# Side-chain changes at a nanobody interface with MJ0789

The site considered here on MJ0789, an uncharacterized protein from *Methanocaldococcus jannaschii*, sets carboxylates among the leucines, valine and tyrosine of exposed β-strands, with a lysine-rich segment alongside. A binder that covers the nonpolar side chains also strips water from the neighboring charges, and must pay for that loss with salt bridges or hydrogen bonds.

Target sequence: MKVKIDYDYENDNLLVYKEGAKSKKTLDLDDILIDFDENGDVVGIEILNASKLFNVDKYDLLKNLIKFEAVGKITKDLITLNIKLYLLRRKKEIIKESVVKGLNTIGLKEGEVVIG

Starting nanobody: EVQVVESGGGLVQPGGSLRLSCAASGFTLADDVIYMGWYRQAPGNQHERVAIITSSGRTKYPDSVKGRFTISRDNAKNTGYLQMNSLKSEDTAVYYCATRVRDPDGLRPLYWGQGTQVTVSS

Computed backbone of the complex, before any changes:
Amino acid sequence: MKVKIDYDYENDNLLVYKEGAKSKKTLDLDDILIDFDENGDVVGIEILNASKLFNVDKYDLLKNLIKFEAVGKITKDLITLNIKLYLLRRKKEIIKESVVKGLNTIGLKEGEVVIG
Amino acid sequence: EVQVVESGGGLVQPGGSLRLSCAASGFTLADDVIYMGWYRQAPGNQHERVAIITSSGRTKYPDSVKGRFTISRDNAKNTGYLQMNSLKSEDTAVYYCATRVRDPDGLRPLYWGQGTQVTVSS
């Protein structure tokens, strides 16, 4: 499935999702909303206040973002999500990372999840 | 047809209260919504998000309204609310509700209402 990246400059929302994949459940980890399908796979992520989370200019997210990757590990009690933004500025690739952790409050299946 | 419609705006004195409503149609708050948010815009300013409620019921507010504004929803009435207390002149704005919806085709549209005016003035 094709991954779509949509940055809402005015509201500073970064939305990344698998087009055509149906969302069943959503888990919120502070400013990050993670969508899961019926199988427990990640099918979307929305990051509110995205420029602040990654300490980047909003213009970089609007114009220079070329790739998004997120890898998560789900245990019985914990979700850890490692998010990478790939920015291209003046032909130079810059990678911004954030690690986000939260509680597995909605009973997600243990395992690894990937989007990107 | 999917839409959200705001109501409940009006003129109120400083220190007063208003409750805004966001009536949803064409989707359900219980099943189809990732989050609902309230936003405001005064003339010459950018949008400001003043409240968000997620599908799990978690709420968030910026410092400018924390303790004064409360977002909630009533799934049976398919309606969200913004309770605004201790209103100040700087709260004067057009207030919009917006919902991020799980689309049956796997899209994530953000639906905006038309806005309702709130004016805080003596």
């Amino acid at each position: 499935m094709k991954v779509k990246i949509d940055y809402d400059y005015e509201n500073d929302n970064l939305l990344v999702y698998k087009e055509g994949a149906k969302s069943k459940k959503t888990l919120d980890l502070d400013d990050i909303l993670i969508d899961f399908d019926e199988n427990g796979d990640v099918v979307g992520i929305e990051i509110l206040n995205a420029s602040k989370l990654f300490n980047v200019d909003k213009y970089d997210l609007l114009k220079n973002l070329i790739k998004f990757e997120a890898v998560g590990k789900i245990t019985k009690d914990l979700i850890t999500l490692n998010i990478k933004l790939y920015l291209l500025r003046r032909k130079k690739e810059i990678i911004k990372e954030s690690v986000v952790k939260g509680l597995n409050t909605i009973g997600l299946k243990e395992g690894e999840v990937v989007i990107g | 047809e999917v839409q959200v419609v705001e109501s409940g705006g009006g003129l109120v004195q400083p220190g007063g209260s208003l409750r805004l409503s966001c009536a949803a149609s064409g989707f359900t708050l219980a099943d189809d919504v990732i989050y609902m948010g309230w936003y405001r815009q005064a003339p010459g300013n950018q949008h400001e998000r003043v409240a968000i409620i997620t599908s799990s019921g978690r709420t968030k507010y910026p410092d400018s309204v924390k303790g004064r504004f409360t977002i909630s929803r009533d799934n049976a009435k398919n309606t969200g609310y913004l309770q605004m207390n201790s209103l100040k002149s700087e709260d004067t704005a057009v207030y919009y509700c917006a919902t991020r919806v799980r689309d049956p085709d796997g899209l994530r549209p953000l639906y905006w209402g038309q806005g309702t005016q709130v004016t805080v003035s003596s």

All structures and outcomes below are computed rather than measured, and come from scoring the interface of each predicted complex. Residues are numbered sequentially along each chain, not by an antibody scheme. Mutations are always in the binder, and each mutant is built on and compared with the working design, the best sequence up to that point.

## CDR contacts across the strands and acidic edge

Mutant 1 combines I34→K in CDR1 with R102→W in CDR3. Binder I34 rests against target T26, while binder R102 hydrogen-bonds to target S23 and T26 and forms a salt bridge with target D35. The mutant ranks lower than the starting design. In a shifted pose, the lysine pairs with target D35 and E46, and the tryptophan lies along target S23 to T26. Binder R49, in the framework, trades target L48 and N49 for N11. The new salt bridges apparently do not repay what is lost, though neither mutation can be blamed alone.

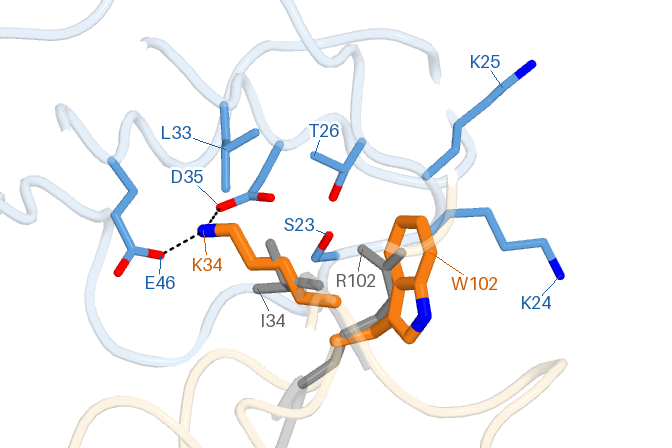
Binder mutations I34→K and R102→W near target S23 to T26, L33, D35 and E46, with old side chains in gray, new ones in orange and target residues in blue. Dashes in these pictures mark polar contacts in a single prediction; the description keeps to bonds found in a majority of the models.

Mutant 2 pairs I34→S with R58→W in CDR2. The isoleucine contacts target T26, and the arginine forms salt bridges with target D28 and D30, on the acidic edge of the site. This combination is far inferior by the score. The binder cannot be placed reliably, so no new contacts can be assigned. Removing a positive charge from beside these aspartates is a plausible cause.

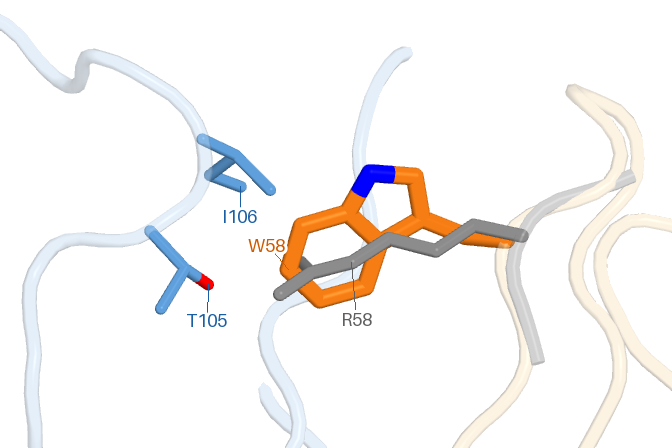
R58→W with target T105 and I106, the old binder being overlaid on the new pose.

Mutant 3 carries T54→R in CDR2 and L107→Y in CDR3. The threonine hydrogen-bonds to target D28 and touches L33, whereas the leucine only grazes target Y17 and E19. Together the mutations are predicted to impair binding. The arginine forms salt bridges with target D28 and D30 but leaves L33, and the tyrosine settles against target L15 and Y17. Binder R49 gains a salt bridge to target D31 while losing its hydrogen bonds to target N13 and N49. The displaced contacts may outweigh the added charge pairing.

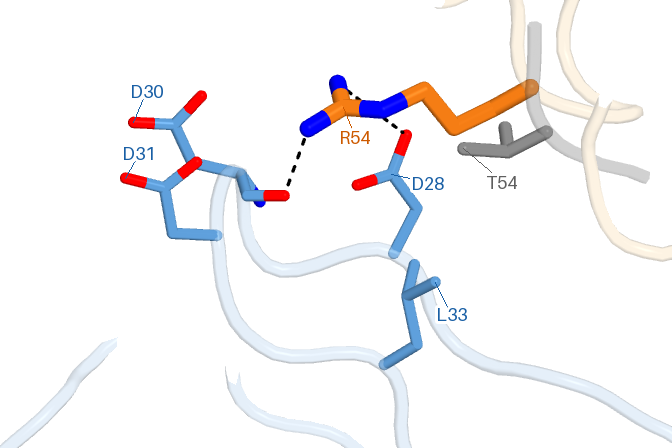
T54→R beside target D28, D30, D31 and L33.

Mutant 4 introduces I52→L in CDR2 and R102→Q. The isoleucine makes marginal contact with target L48, and the arginine engages target S23, T26 and D35. The ranking is essentially unchanged, and the working design is retained. The binder adopts a different pose, with the leucine against target D28 and L33 and the glutamine hydrogen-bonded to the backbone of target S23. The salt bridge from position 102 thus seems replaceable, at least in this arrangement.

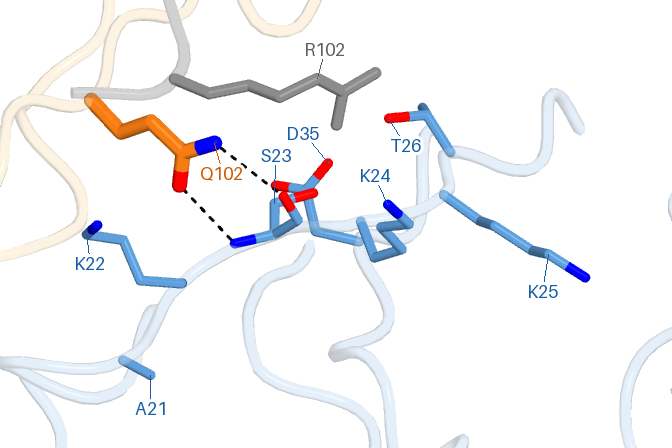
R102→Q with target A21 to T26 and D35.

Mutant 5 again contains R102→Q, now with I34→D, altering two side chains that meet target T26. It is computed to be strongly unfavorable, and the prediction settles on no dependable binding mode. Because the glutamine is tolerated in mutant 4, suspicion falls on the aspartate, which target D35 and E46 could repel. The comparison is imperfect, since I52→L may have compensated there.

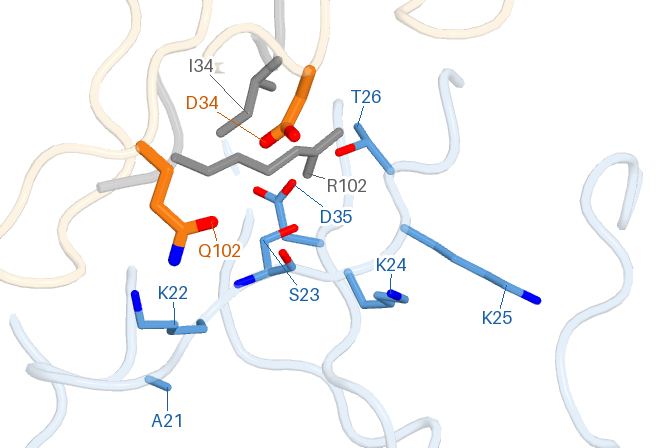
I34→D and R102→Q with target A21 to T26 and D35.

Mutant 6 joins S56→R in CDR2 to R100→N in CDR3. The serine hydrogen-bonds to target D28, and the original arginine pairs with target E46. The mutant is predicted to bind much more weakly, and its orientation is uncertain. The loss of the counterion for target E46 could be responsible, as could crowding where a long side chain replaces serine.

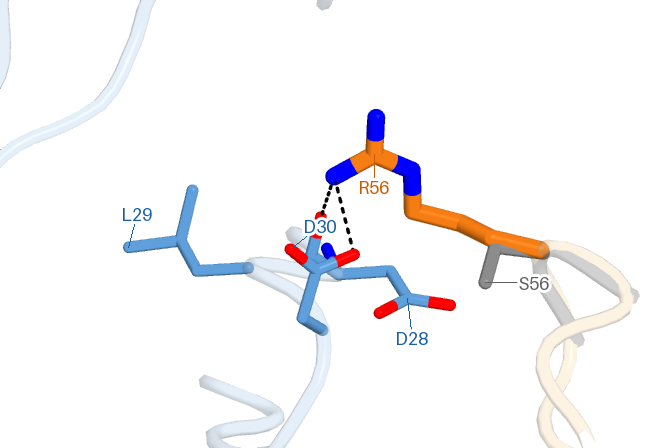
S56→R near target D28, L29 and D30, with the old binder superimposed on the new pose.

Mutant 7 makes the changes R58→G and R108→L. Binder R58 pairs with target D28 and D30. Binder R108, in CDR3, lies across target L15 and Y17, hydrogen-bonds to the backbone of target A21 and pairs with target D35. The result ranks far lower, with no trustworthy model of the complex. Withdrawing two cations from an acidic surface probably costs much of the electrostatic complementarity.

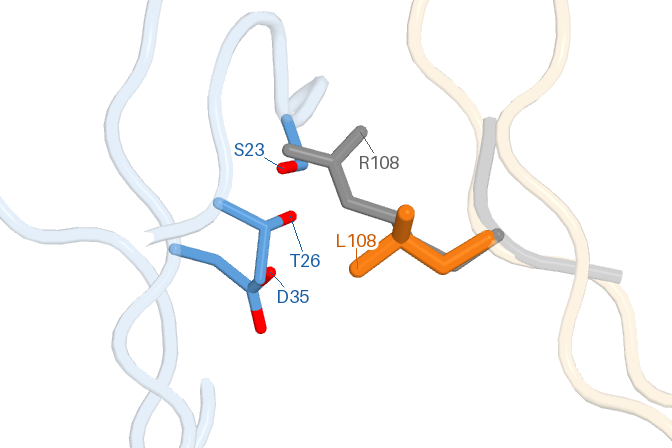
R108→L with target S23, T26 and D35, the old binder being laid over the new pose.

## The target's aspartate loop and glycine loop

Mutant 8 combines K60→Y in CDR2 with D105→S in CDR3. The lysine touches target D30 and forms a salt bridge with target D31, while the aspartate merely brushes target G20. The pair is neutral by the score and is not carried forward. The tyrosine hydrogen-bonds to target D28 and the backbone of target D30, and the serine remains peripheral. These hydrogen bonds may stand in for the lost ion pair.

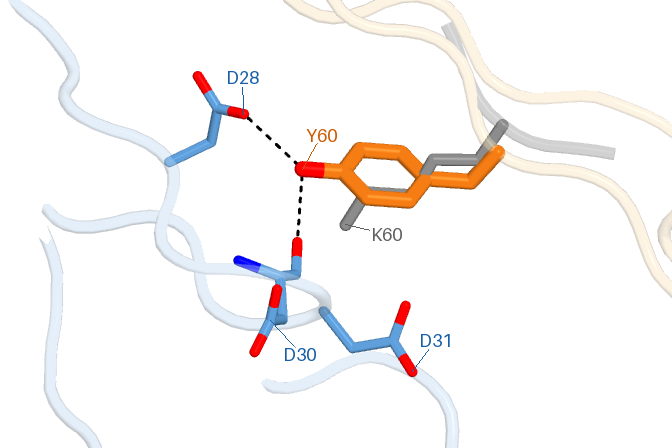
K60→Y in mutant 8, with target D28, D30 and D31.

Mutant 9 has K60→Y alone, again replacing the partner of target D31. It too ranks level with the working design, which stays in place. The tyrosine makes the same contacts as before. Position 60 therefore appears not to require a charge, and D105→S seems to contribute little either way.

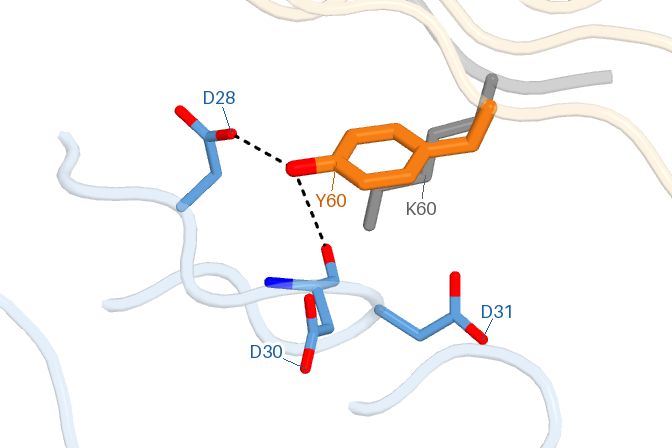
K60→Y as a single mutation, with target D28, D30 and D31.

Mutant 10 couples K60→H with R108→T, replacing the lysine at target D30 and D31 and the arginine at target L15, Y17, A21 and D35. Predicted binding is about the same, and neither mutation is kept. The histidine hydrogen-bonds to target D31 and touches target L48, but the threonine finds no lasting partner. Binder framework residues H47 and R49 gain hydrogen bonds to target N11, which may offset the loss of the arginine.

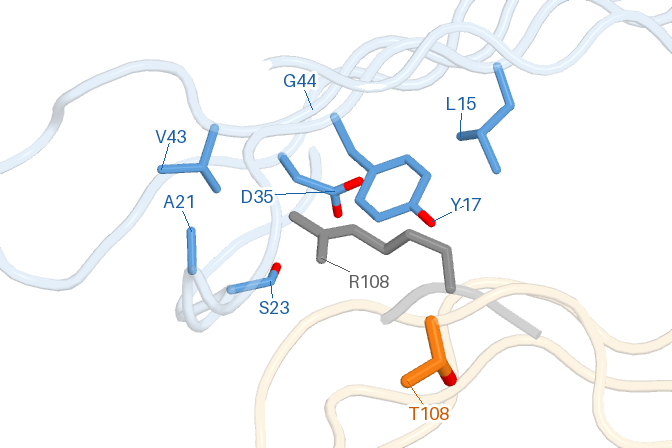
R108→T among target L15, Y17, A21, S23, D35 and V43.

Mutant 11 contains S56→H, at the hydrogen bond to target D28, and R108→F, at the arginine that reaches from target L15 and Y17 to D35. These mutations are predicted to impair binding severely, leaving the interface too uncertain to describe. Mutant 10 suggests that losing the arginine need not be this costly. A poor fit of either ring is more likely, and mutant 6 also has a larger residue at position 56.

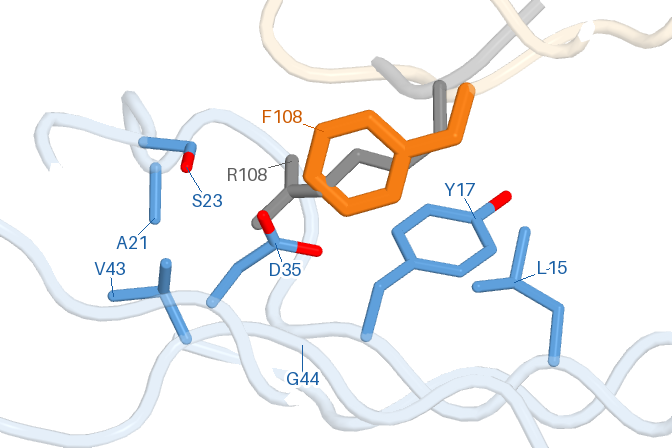
R108→F among target L15, Y17, A21, S23, D35 and V43.

Mutant 12 brings together T54→E and, in CDR3, G106→H. The threonine contacts target D28 and L33, and the glycine skims target Y17 to A21. By the score the mutant is greatly inferior, and no well-defined complex emerges. Glutamate would place a negative charge beside target D28, and histidine may not fit where the binder loop passes the target, but the two effects cannot be separated.

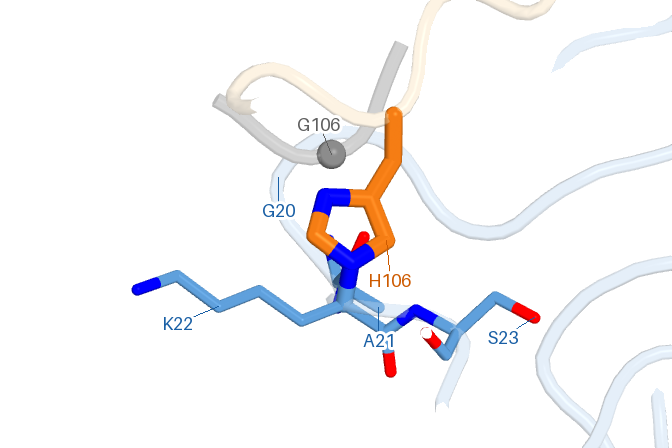
G106→H beside target G20, A21, K22 and S23.

## The strand face around target Y17, T26 and L33

Mutant 13 makes the single CDR3 change P109→G in the working design, which is still the starting sequence. The proline has no persistent contact with the target. The mutation is computed to be favorable, and this mutant becomes the working design. The glycine backbone hydrogen-bonds to target Y17. Binder R49 moves from target L48 and N49 to N11, and binder I34 parts from target T26. Removing the proline ring frees a backbone amide and relaxes the loop, which may let the binder seat differently.

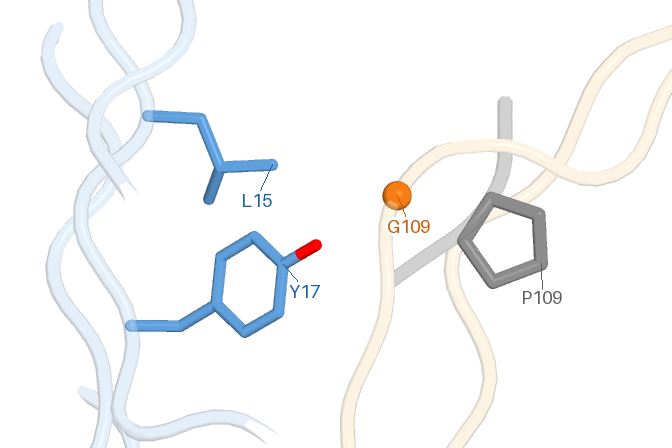
P109→G with target L15 and Y17.

Mutant 14 adds M36→L in CDR1 and S55→I in CDR2. The methionine does not engage the target consistently, and the serine only just reaches target T26. This mutant ranks higher, so both mutations are carried forward. The isoleucine rests on target T26, while the leucine still makes no stable contact. Binder R102 gains contact with target K25, and the hydrogen bond from binder G109 to target Y17 disappears. A branched nonpolar side chain suits the threonine methyl group and may explain the gain, although an internal effect of M36→L cannot be excluded.

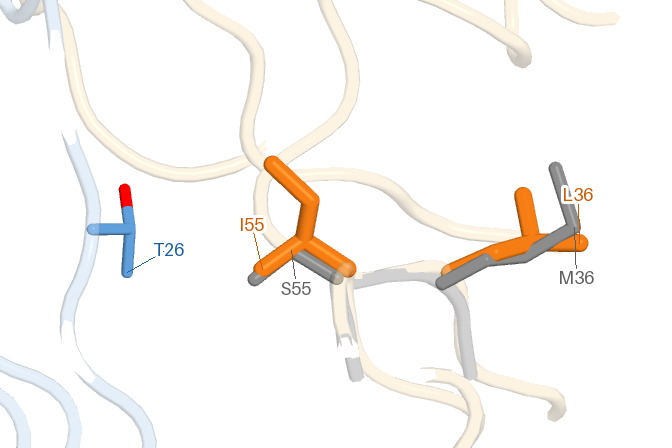
M36→L and S55→I, shown with target T26.

Mutant 15 introduces Y35→N in CDR1 and T54→N. Both original residues touch target L33, with the tyrosine also hydrogen-bonding to target E46 and the threonine to target D28. The mutant is predicted to bind more tightly and replaces the working design. Both asparagines keep contact with target L33, and binder N35 retains the hydrogen bond to target E46, but the bond from position 54 to target D28 is lost. These contacts do not explain the improvement.

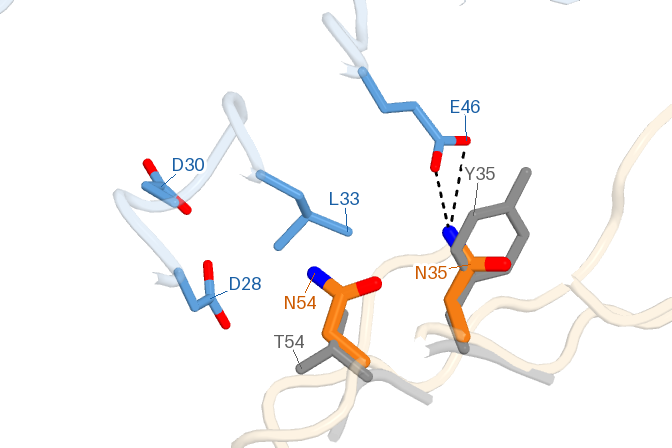
Y35→N and T54→N with target D28, D30, L33 and E46.

## The interface as a whole

The best design overall is mutant 15, which carries Y35→N, M36→L, T54→N, S55→I and P109→G. It ranks far higher than the starting nanobody, and its interface is predicted with confidence.

Final sequence: EVQVVESGGGLVQPGGSLRLSCAASGFTLADDVINLGWYRQAPGNQHERVAIINISGRTKYPDSVKGRFTISRDNAKNTGYLQMNSLKSEDTAVYYCATRVRDPDGLRGLYWGQGTQVTVSS

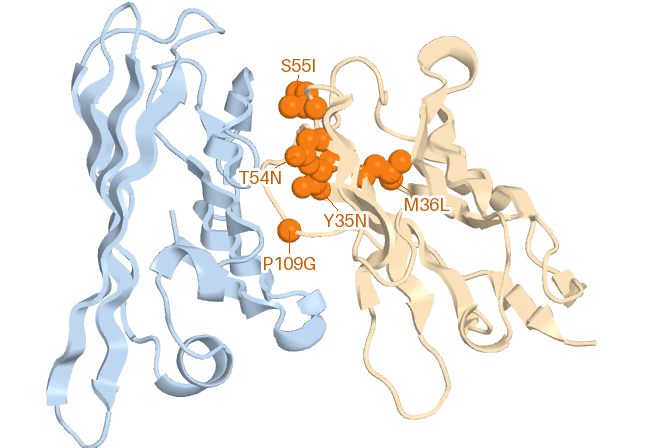
The whole final complex, with the target in pale blue, the binder in pale orange and side chains that differ from the start as orange spheres.

The predictions favor a binder that meets the target's carboxylates with well-placed cations and hydrogen-bond donors. In the final model, binder R58 pairs with target D28 and D30, binder R100 with target D35 and E46, and the small binder S56 hydrogen-bonds to target D28. Binder K60 pairs with target D30 and D31, although tyrosine serves about equally well there on the starting background. Binder R102 supplies hydrogen bonds to target S23 and T26, and framework residues H47 and R49 to target N11.

On the strand face, the favored combination has compact polar residues at binder positions 35 and 54 beside target L33, a branched nonpolar residue at 55 against target T26, and glycine rather than proline at 109. Binder L107 covers target Y17 and V43 and bonds through its backbone to target G20 and A21, while binder R108 is no longer among the steady contacts.

The predictions disfavor designs with acidic residues at binder positions 34 or 54, bulky residues at 56 or 106, or no arginine at 58 or 100. Each of these cautions rests on paired mutations and is therefore an inference. Extra cations at 34 or 54 also occur in lower-ranked mutants despite forming salt bridges, so the predictions favor keeping the central charge pairs and refining the fit around them over simply adding positive charge.